# Editing a nanobody against Crammer

The target is Crammer, from Brachycera.

Target sequence: MSLVSDEEWVEYKSKFDKNYEAEEDLMRRRIYAESKARIEEHNRKFEKGEVTWKMGINHLADLTPEEFAQRCGKKVPPN

Starting nanobody (numbered sequentially, not by an antibody scheme): EVQLVESGGGLVQPGGSLRLSCAASDYLFSFNNMGWYRQAPGKGREFVAAISDNGGTGYADSVKGRFTISRDNSKNTVYLQMNSLRAEDTAVYYCAAELFYGPDGIYWGQGTQVTVSS

The predicted pose of the binder on its target:
């Protein structure tokens, strides 16, 4: 599991306008760390040429995979 | 550099069927939600159907029972099977993707025209 510094976590929350109470903050920070580890593993494959696309951190990085799937049909905005 | 390419649109009579396809240009299947939207002339883009990365589906009330969204992970492709088509289904249909670990927002295709006319 990748470690996430206090500074990185504060920066992420500020960038994406996240506001959490203490218990939720701990949970969201742990989820964010898990997402970061998955992104880093994928991007190592990108640097080796094994995949052609690079992953990144966005406003969804502190969601579980289950929470992301539940957005389907409810949160995809029209353009 | 994710690209979505729709195909399968065309002219069809009321009561007819069409199947739309949306091919993604890269390996996105494990980490995306996909959807179909449509835009009729002079109207805003409206939600039609969506499929999550784990296979869960959702539909607009106006298409439930007539349209089916599905995905084929081996082909990096999402489908919209449209049955019992009506004149009010006439629109440009757009494929959209939301990426769990993408750098930004929603990715859109160019659209494919569906026209239901007698």
């Amino acid at each position: 599991m990748s470690l996430v510094s206090d500074e990185e976590w504060v920066e992420y929350k500020s960038k994406f306008d996240k506001n959490y109470e203490a218990e939720e903050d701990l949970m969201r920070r742990r989820i964010y760390a898990e997402s970061k580890a998955r992104i880093e593993e994928h991007n190592r494959k990108f640097e080796k040429g094994e995949v052609t696309w690079k992953m990144g951190i966005n406003h969804l990085a502190d969601l579980t995979p289950e929470e992301f799937a539940q957005r389907c049909g409810k949160k995809v905005p029209p353009n | 550099e994710v690209q979505l390419v729709e195909s399968g649109g065309g002219l069809v009579q009321p009561g007819g069927s069409l199947r739309l396809s949306c091919a993604a240009s890269d390996y996105l299947f494990s980490f995306n939600n996909m959807g179909w939207y449509r835009q009729a002339p002079g109207k805003g883009r409206e939600f039609v159907a969506a499929i999550s990365d784990n296979g869960g589906t959702g539909y607009a009330d106006s298409v439930k029972g007539r349209f089916t969204i599905s995905r084929d992970n081996s082909k990096n492709t999402v489908y919209l099977q449209m049955n019992s088509l009506r004149a009010e289904d006439t629109a440009v249909y757009y494929c959209a993707a939301e990426l769990f670990y993408g750098p930004d927002g929603i990715y859109w295709g160019q659209g494919t025209q569906v026209t239901v006319s007698s």

Nothing was measured in a lab: every structure was computed, and each effect was judged from the predicted interface.

## 1. Positions 99 and 100

The first mutant changed L to Y at position 99 and F to E at position 100, both in CDR3. L99 rested against target W53, while F100 contacted target L60, L63, T64, P65 and F68 and hydrogen-bonded to N58 through its backbone. Predicted affinity fell sharply, and no reliable pose emerged. A charge on that mostly hydrophobic patch was probably costly, though the tyrosine may have contributed.

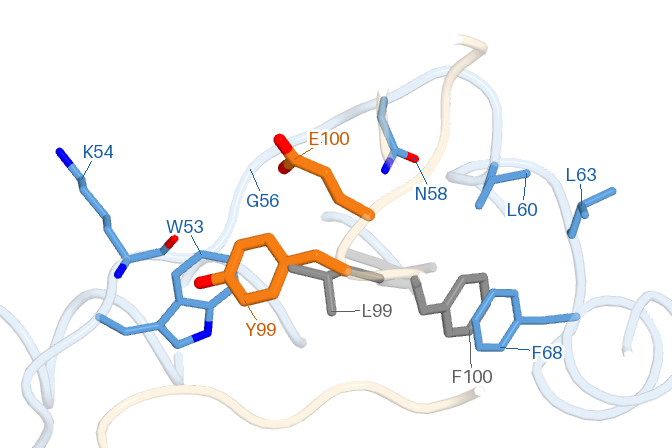
F to E at position 100 and L to Y at position 99, overlaid on the parent pose near target W53, L60 and F68, with old side chains gray, new ones orange and target residues blue. In every panel, a dashed line is a polar contact in that particular model; the text counts only contacts that most of the models share.

## 2. Positions 51 and 106

Next came I to V at position 51 (CDR2), which grazed target C72, and I to F at position 106 (CDR3), which had no consistent contact. Predicted affinity was essentially unchanged, so the parent sequence stayed. V51 still grazed C72, and F106 reached target P78, apparently to little effect.

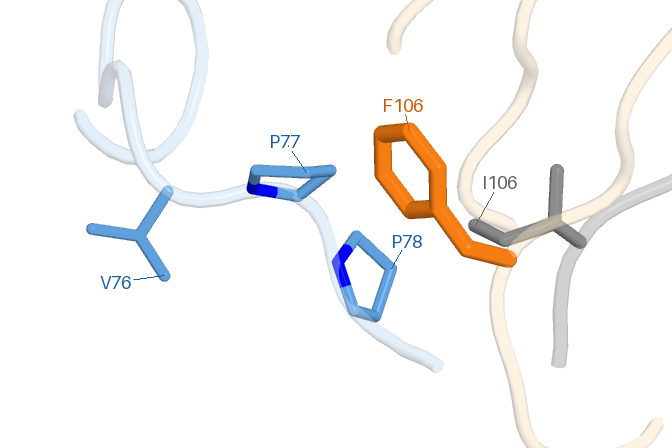
I to F at position 106, beside target V76, P77 and P78.

## 3. Positions 30 and 100

This mutant paired S to K at position 30, a CDR1 site without lasting contacts, with F to L at position 100, on the hydrophobic patch. It was predicted to bind more tightly and became the parent sequence. L100 kept the N58 bond and target L60, P65 and F68, while K30 found no partner. Binder F31 gained target P65, and binder Y101 bonded to target S35. Leucine evidently suited the patch, but neither edit could be credited alone.

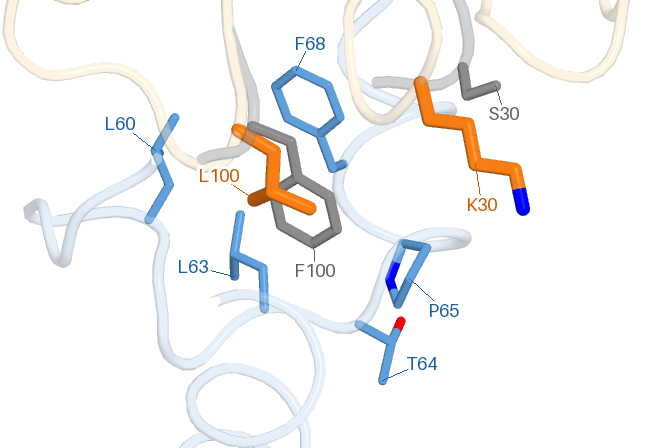
F to L at position 100 and S to K at position 30, with target L60, P65 and F68.

## 4. Positions 32 and 102

The edits were N to L at position 32 (CDR1), which brushed target F68, and G to D at position 102 (CDR3), whose backbone bonded to target N58. Predicted affinity dropped steeply, and the complex could not be modelled confidently. A side chain at 102 may have crowded the target's loop, although L32 could also have been responsible.

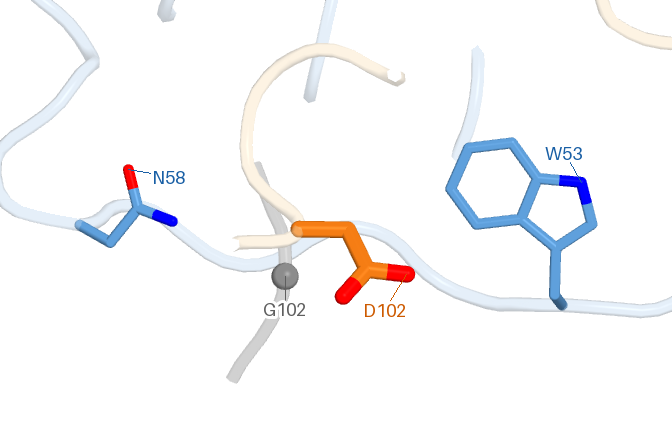
G to D at position 102, near target W53 and N58.

## 5. Positions 29 and 101

Here F to I at position 29 (CDR1) accompanied Y to V at position 101 (CDR3). F29 touched target H42 and V51. Y101 lay against target S35, R38, I39 and M55, hydrogen-bonded to S35 and R38, and paired backbones with target G56. The mutant was predicted to bind far more weakly and had no dependable pose. Losing either aromatic ring could explain this, and valine also lacks tyrosine's hydrogen-bonding hydroxyl.

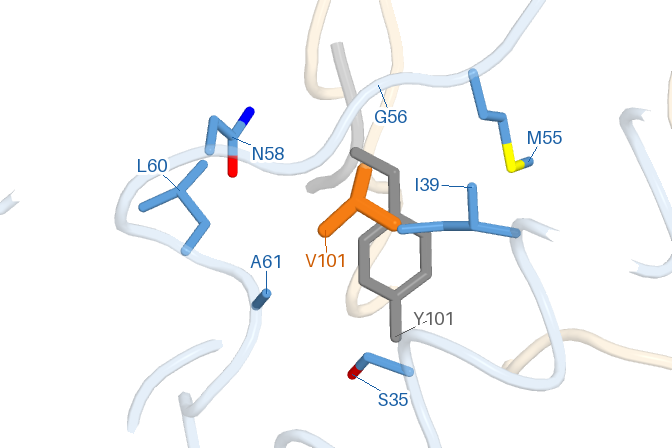
Y to V at position 101, among target S35, I39, M55 and G56.

## 6. Positions 102 and 103

G to S at position 102, the N58 partner, was combined with P to S at position 103, which made no regular contact. Predicted affinity fell. S102 kept the backbone bond and S103 remained free, so contacts did not explain the loss. Replacing glycine and proline may have altered CDR3's preferred shape.

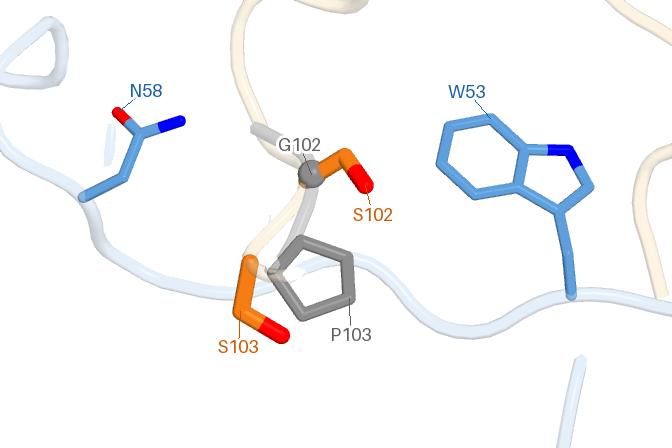
G to S at position 102 and P to S at position 103, near target W53 and N58.

## 7. Positions 28 and 100

This mutant carried L to W at position 28 (CDR1), next to target W53, and L to S at position 100, against target L60, P65 and F68. A large fall in predicted affinity followed, with no trustworthy pose. Small, polar serine probably covered the patch poorly, and the bulky tryptophan may have added crowding.

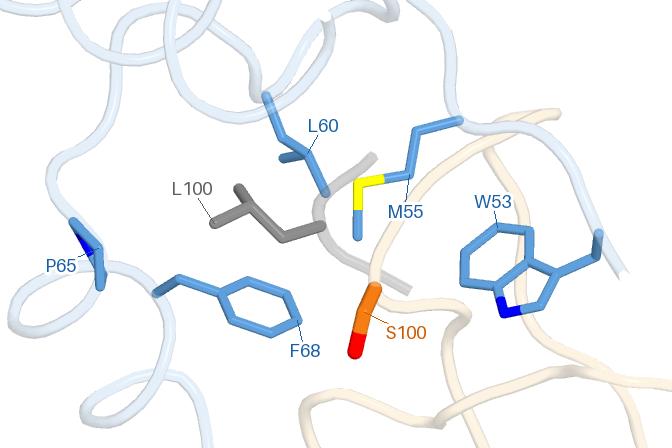
L to S at position 100, overlaid on the parent pose near target L60, P65 and F68.

## 8. Positions 52 and 100

S to A at position 52 (CDR2), which touched target A69 and C72, came with L to P at position 100, on the patch and bonded to N58. Predicted binding was much weaker, and the placement was uncertain. Proline constrains the backbone and may have disturbed the approach to N58, but the alanine's share was unknown.

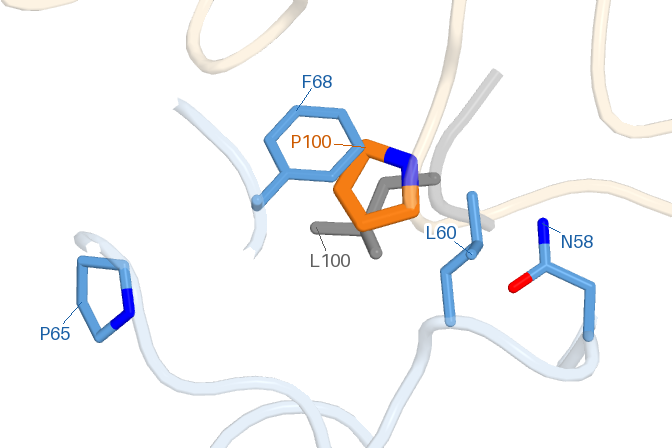
L to P at position 100, with target N58, L60, P65 and F68.

## 9. Positions 31 and 106

The edits were F to L at position 31 (CDR1), which contacted target R38 and P65, and I to R at position 106, which skimmed target P77. The mutant was predicted to bind more weakly. L31 only brushed P65 and F68, while R106 bonded to P77's backbone and binder Y27 settled against target W53. Those gains may not have offset the lost ring.

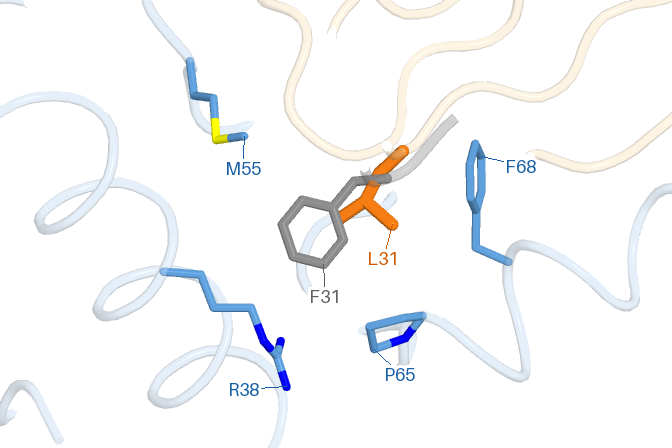
F to L at position 31, near target R38, M55, P65 and F68.

## 10. Position 101

A single edit, Y to R at position 101, replaced the ring that lay by target I39 and M55 and bonded to S35 and R38. Predicted affinity plunged, leaving no credible pose. Arginine probably fitted the hydrophobic residues poorly and brought a like charge close to target R38.

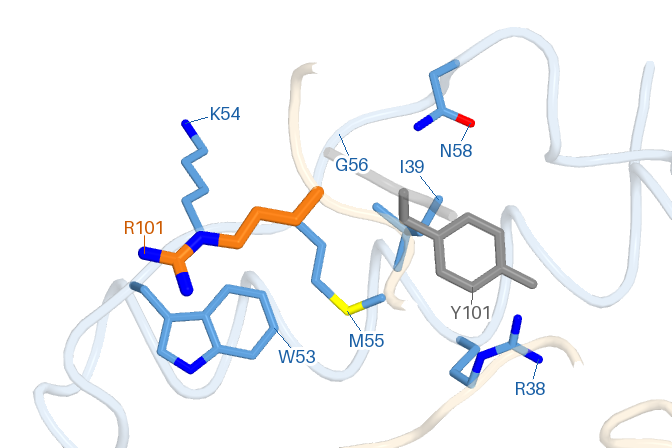
Y to R at position 101, with target R38, I39 and M55.

## 11. Positions 27 and 51

Y to R at position 27 (CDR1), whose backbone bonded to target W53, was joined by I to V at position 51, at the edge of target C72. Predicted affinity rose greatly, making this the parent sequence. Binder R27, K30 and F31 now all lay against W53, although F31 left target R38 and P65, and binder D26 lost its bond to target T52. V51 still only grazed C72. Arginine and lysine can interact favorably with tryptophan's ring, which made R27 the likelier contributor, though it was never tested alone.

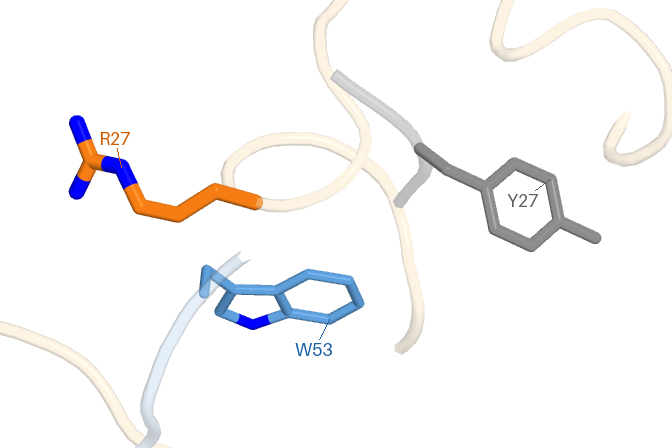
Y to R at position 27 beside target W53, with the old binder overlaid on the new pose.

## 12. Position 101

Y to L at position 101 removed the hydroxyl and ring that met target S35, R38, I39 and M55. The mutant was predicted to bind far more weakly. L101 touched all of these and kept the backbone bond to target G56, but the side-chain hydrogen bonds vanished. The pose shifted, and binder K30 and F31 left W53. Hydrophobic bulk alone seemed insufficient here.

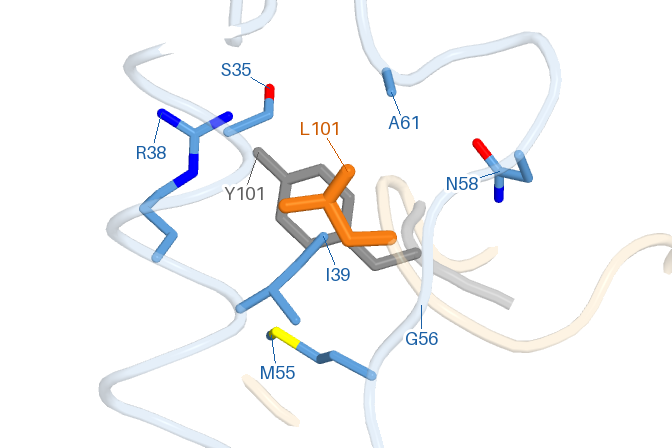
Y to L at position 101, among target S35, R38, I39 and M55.

## 13. Position 102

G to V at position 102 added a branched side chain where the backbone bonded to target N58. Predicted affinity fell a long way. The bond disappeared, V102 only skimmed target K54, G56 and N58, and binder D26, K30 and F31 lost W53. Valine probably could not match glycine's close fit or backbone angles.

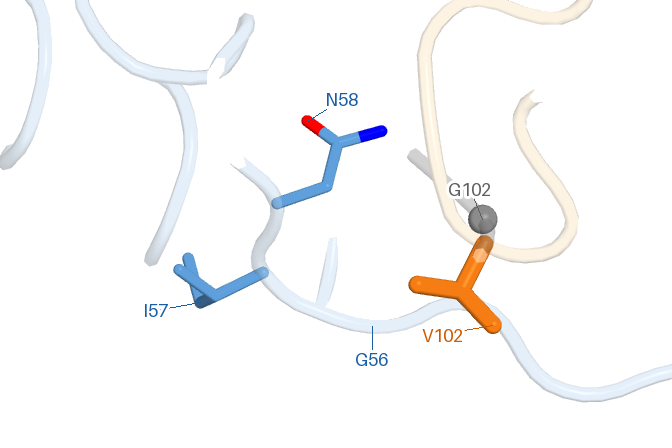
G to V at position 102, by target G56, I57 and N58.

## 14. Positions 56 and 101

This mutant combined G to V at binder position 56 (CDR2), which grazed target C72, with Y to V at position 101, the partner of target S35 and R38. Predicted binding weakened greatly. V56 reached target A69 and Q70. V101 kept target I39, M55 and G56 but lost S35 and R38, and binder K30 left W53. The tyrosine's loss was the likely cause, given the single edits there.

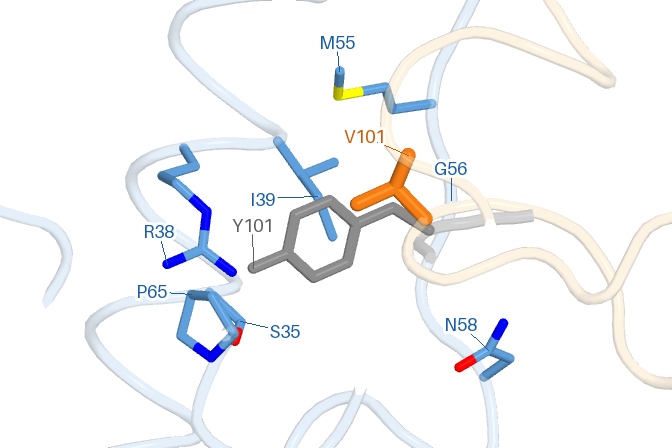
Y to V at position 101, with target S35, R38, I39 and M55.

## 15. Position 102

G to D at position 102, the N58 partner, was now tried alone. Predicted affinity declined. D102 kept that bond and added a backbone bond to target G56, yet binder D26, K30 and F31 all lost W53. As with valine, accommodating a side chain here seemed to cost contacts in CDR1.

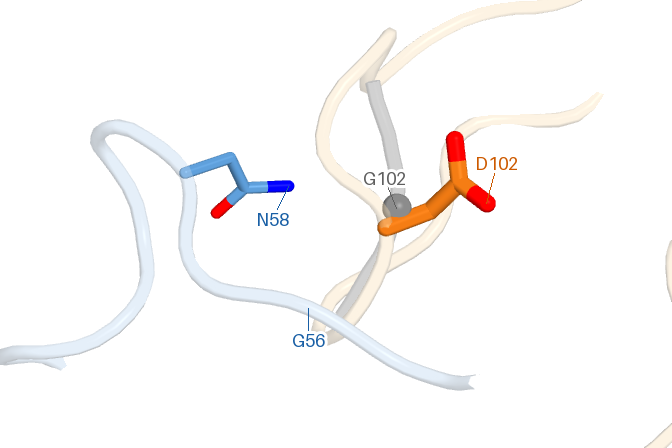
G to D at position 102, beside target G56 and N58.

## 16. Positions 30 and 104

K to N at position 30, against target W53, came with D to S at position 104 (CDR3), which hydrogen-bonded to target H59's side chain and backbone. The mutant was predicted to bind more weakly. N30 had no lasting contact, and S104 merely brushed target N58. CDR1 also rearranged, with F31 leaving target W53 and M55. Both shorter side chains lost their partners, so either could have been responsible.

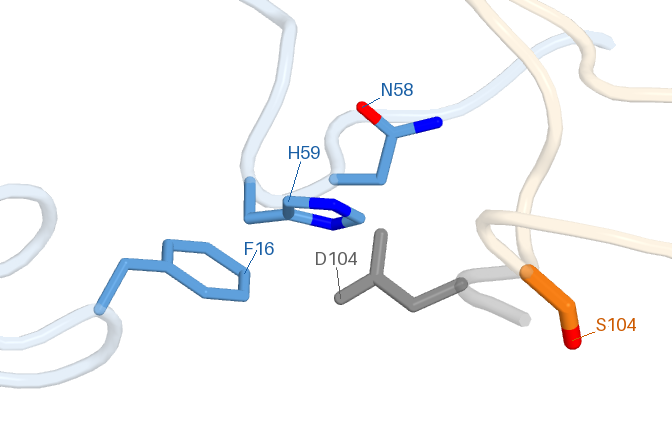
D to S at position 104, near target F16, N58 and H59.

## 17. Position 100

L to F at position 100 restored the starting residue where leucine now contacted only target F68, besides its backbone bond to N58. Predicted affinity rose, and this became the parent sequence. F100 kept both and also reached target L60 and P65. Binder E98 gained a salt bridge to target K75, while F31 left W53 and Y101 lost its S35 bond. The larger ring probably covered the patch better in this setting, so mutant 3's gain may have owed more to K30 than to leucine.

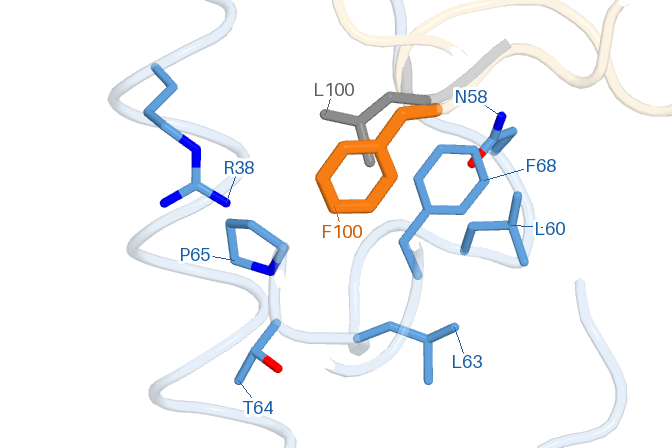
L to F at position 100, with target N58, L60, P65 and F68.

## The resulting design

Best sequence: EVQLVESGGGLVQPGGSLRLSCAASDRLFKFNNMGWYRQAPGKGREFVAAVSDNGGTGYADSVKGRFTISRDNSKNTVYLQMNSLRAEDTAVYYCAAELFYGPDGIYWGQGTQVTVSS

Mutant 17 was the best overall, with a confidently modelled interface and far tighter predicted binding than the start. It retained Y to R at position 27, S to K at position 30 and I to V at position 51.

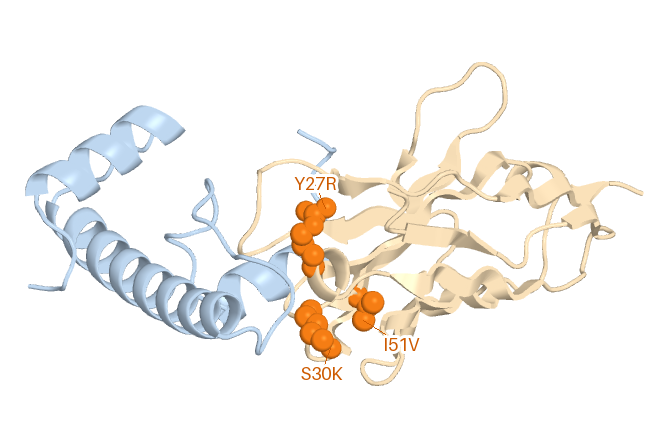
The final complex, with the target pale blue, the binder pale orange and side chains that differ from the start as orange spheres.

## What Crammer wants from a binder

The predictions favor a CDR3 built around F100, Y101 and G102. Position 100 suits a large hydrophobic side chain over target L60, P65 and F68. Position 101 favors tyrosine, its ring against target I39 and M55 and its hydroxyl by R38. Position 102 is best left as glycine, beside target N58.

In CDR1, the predictions favor long, positively charged side chains at 27 and 30 against target W53, and phenylalanine at 31 by target M55, though these edits were only tested in pairs. Binder D104 bonded to target H59 and appears worth keeping. Binder E98, which formed salt bridges with target R71 and K75, and N33, which bonded to target F68's backbone, were never varied.

The predictions argue against replacing Y101, adding a side chain at 102 and, less directly, putting a polar residue or proline at 100. Extra contacts at the edge of the interface, as at position 106, brought no evident benefit.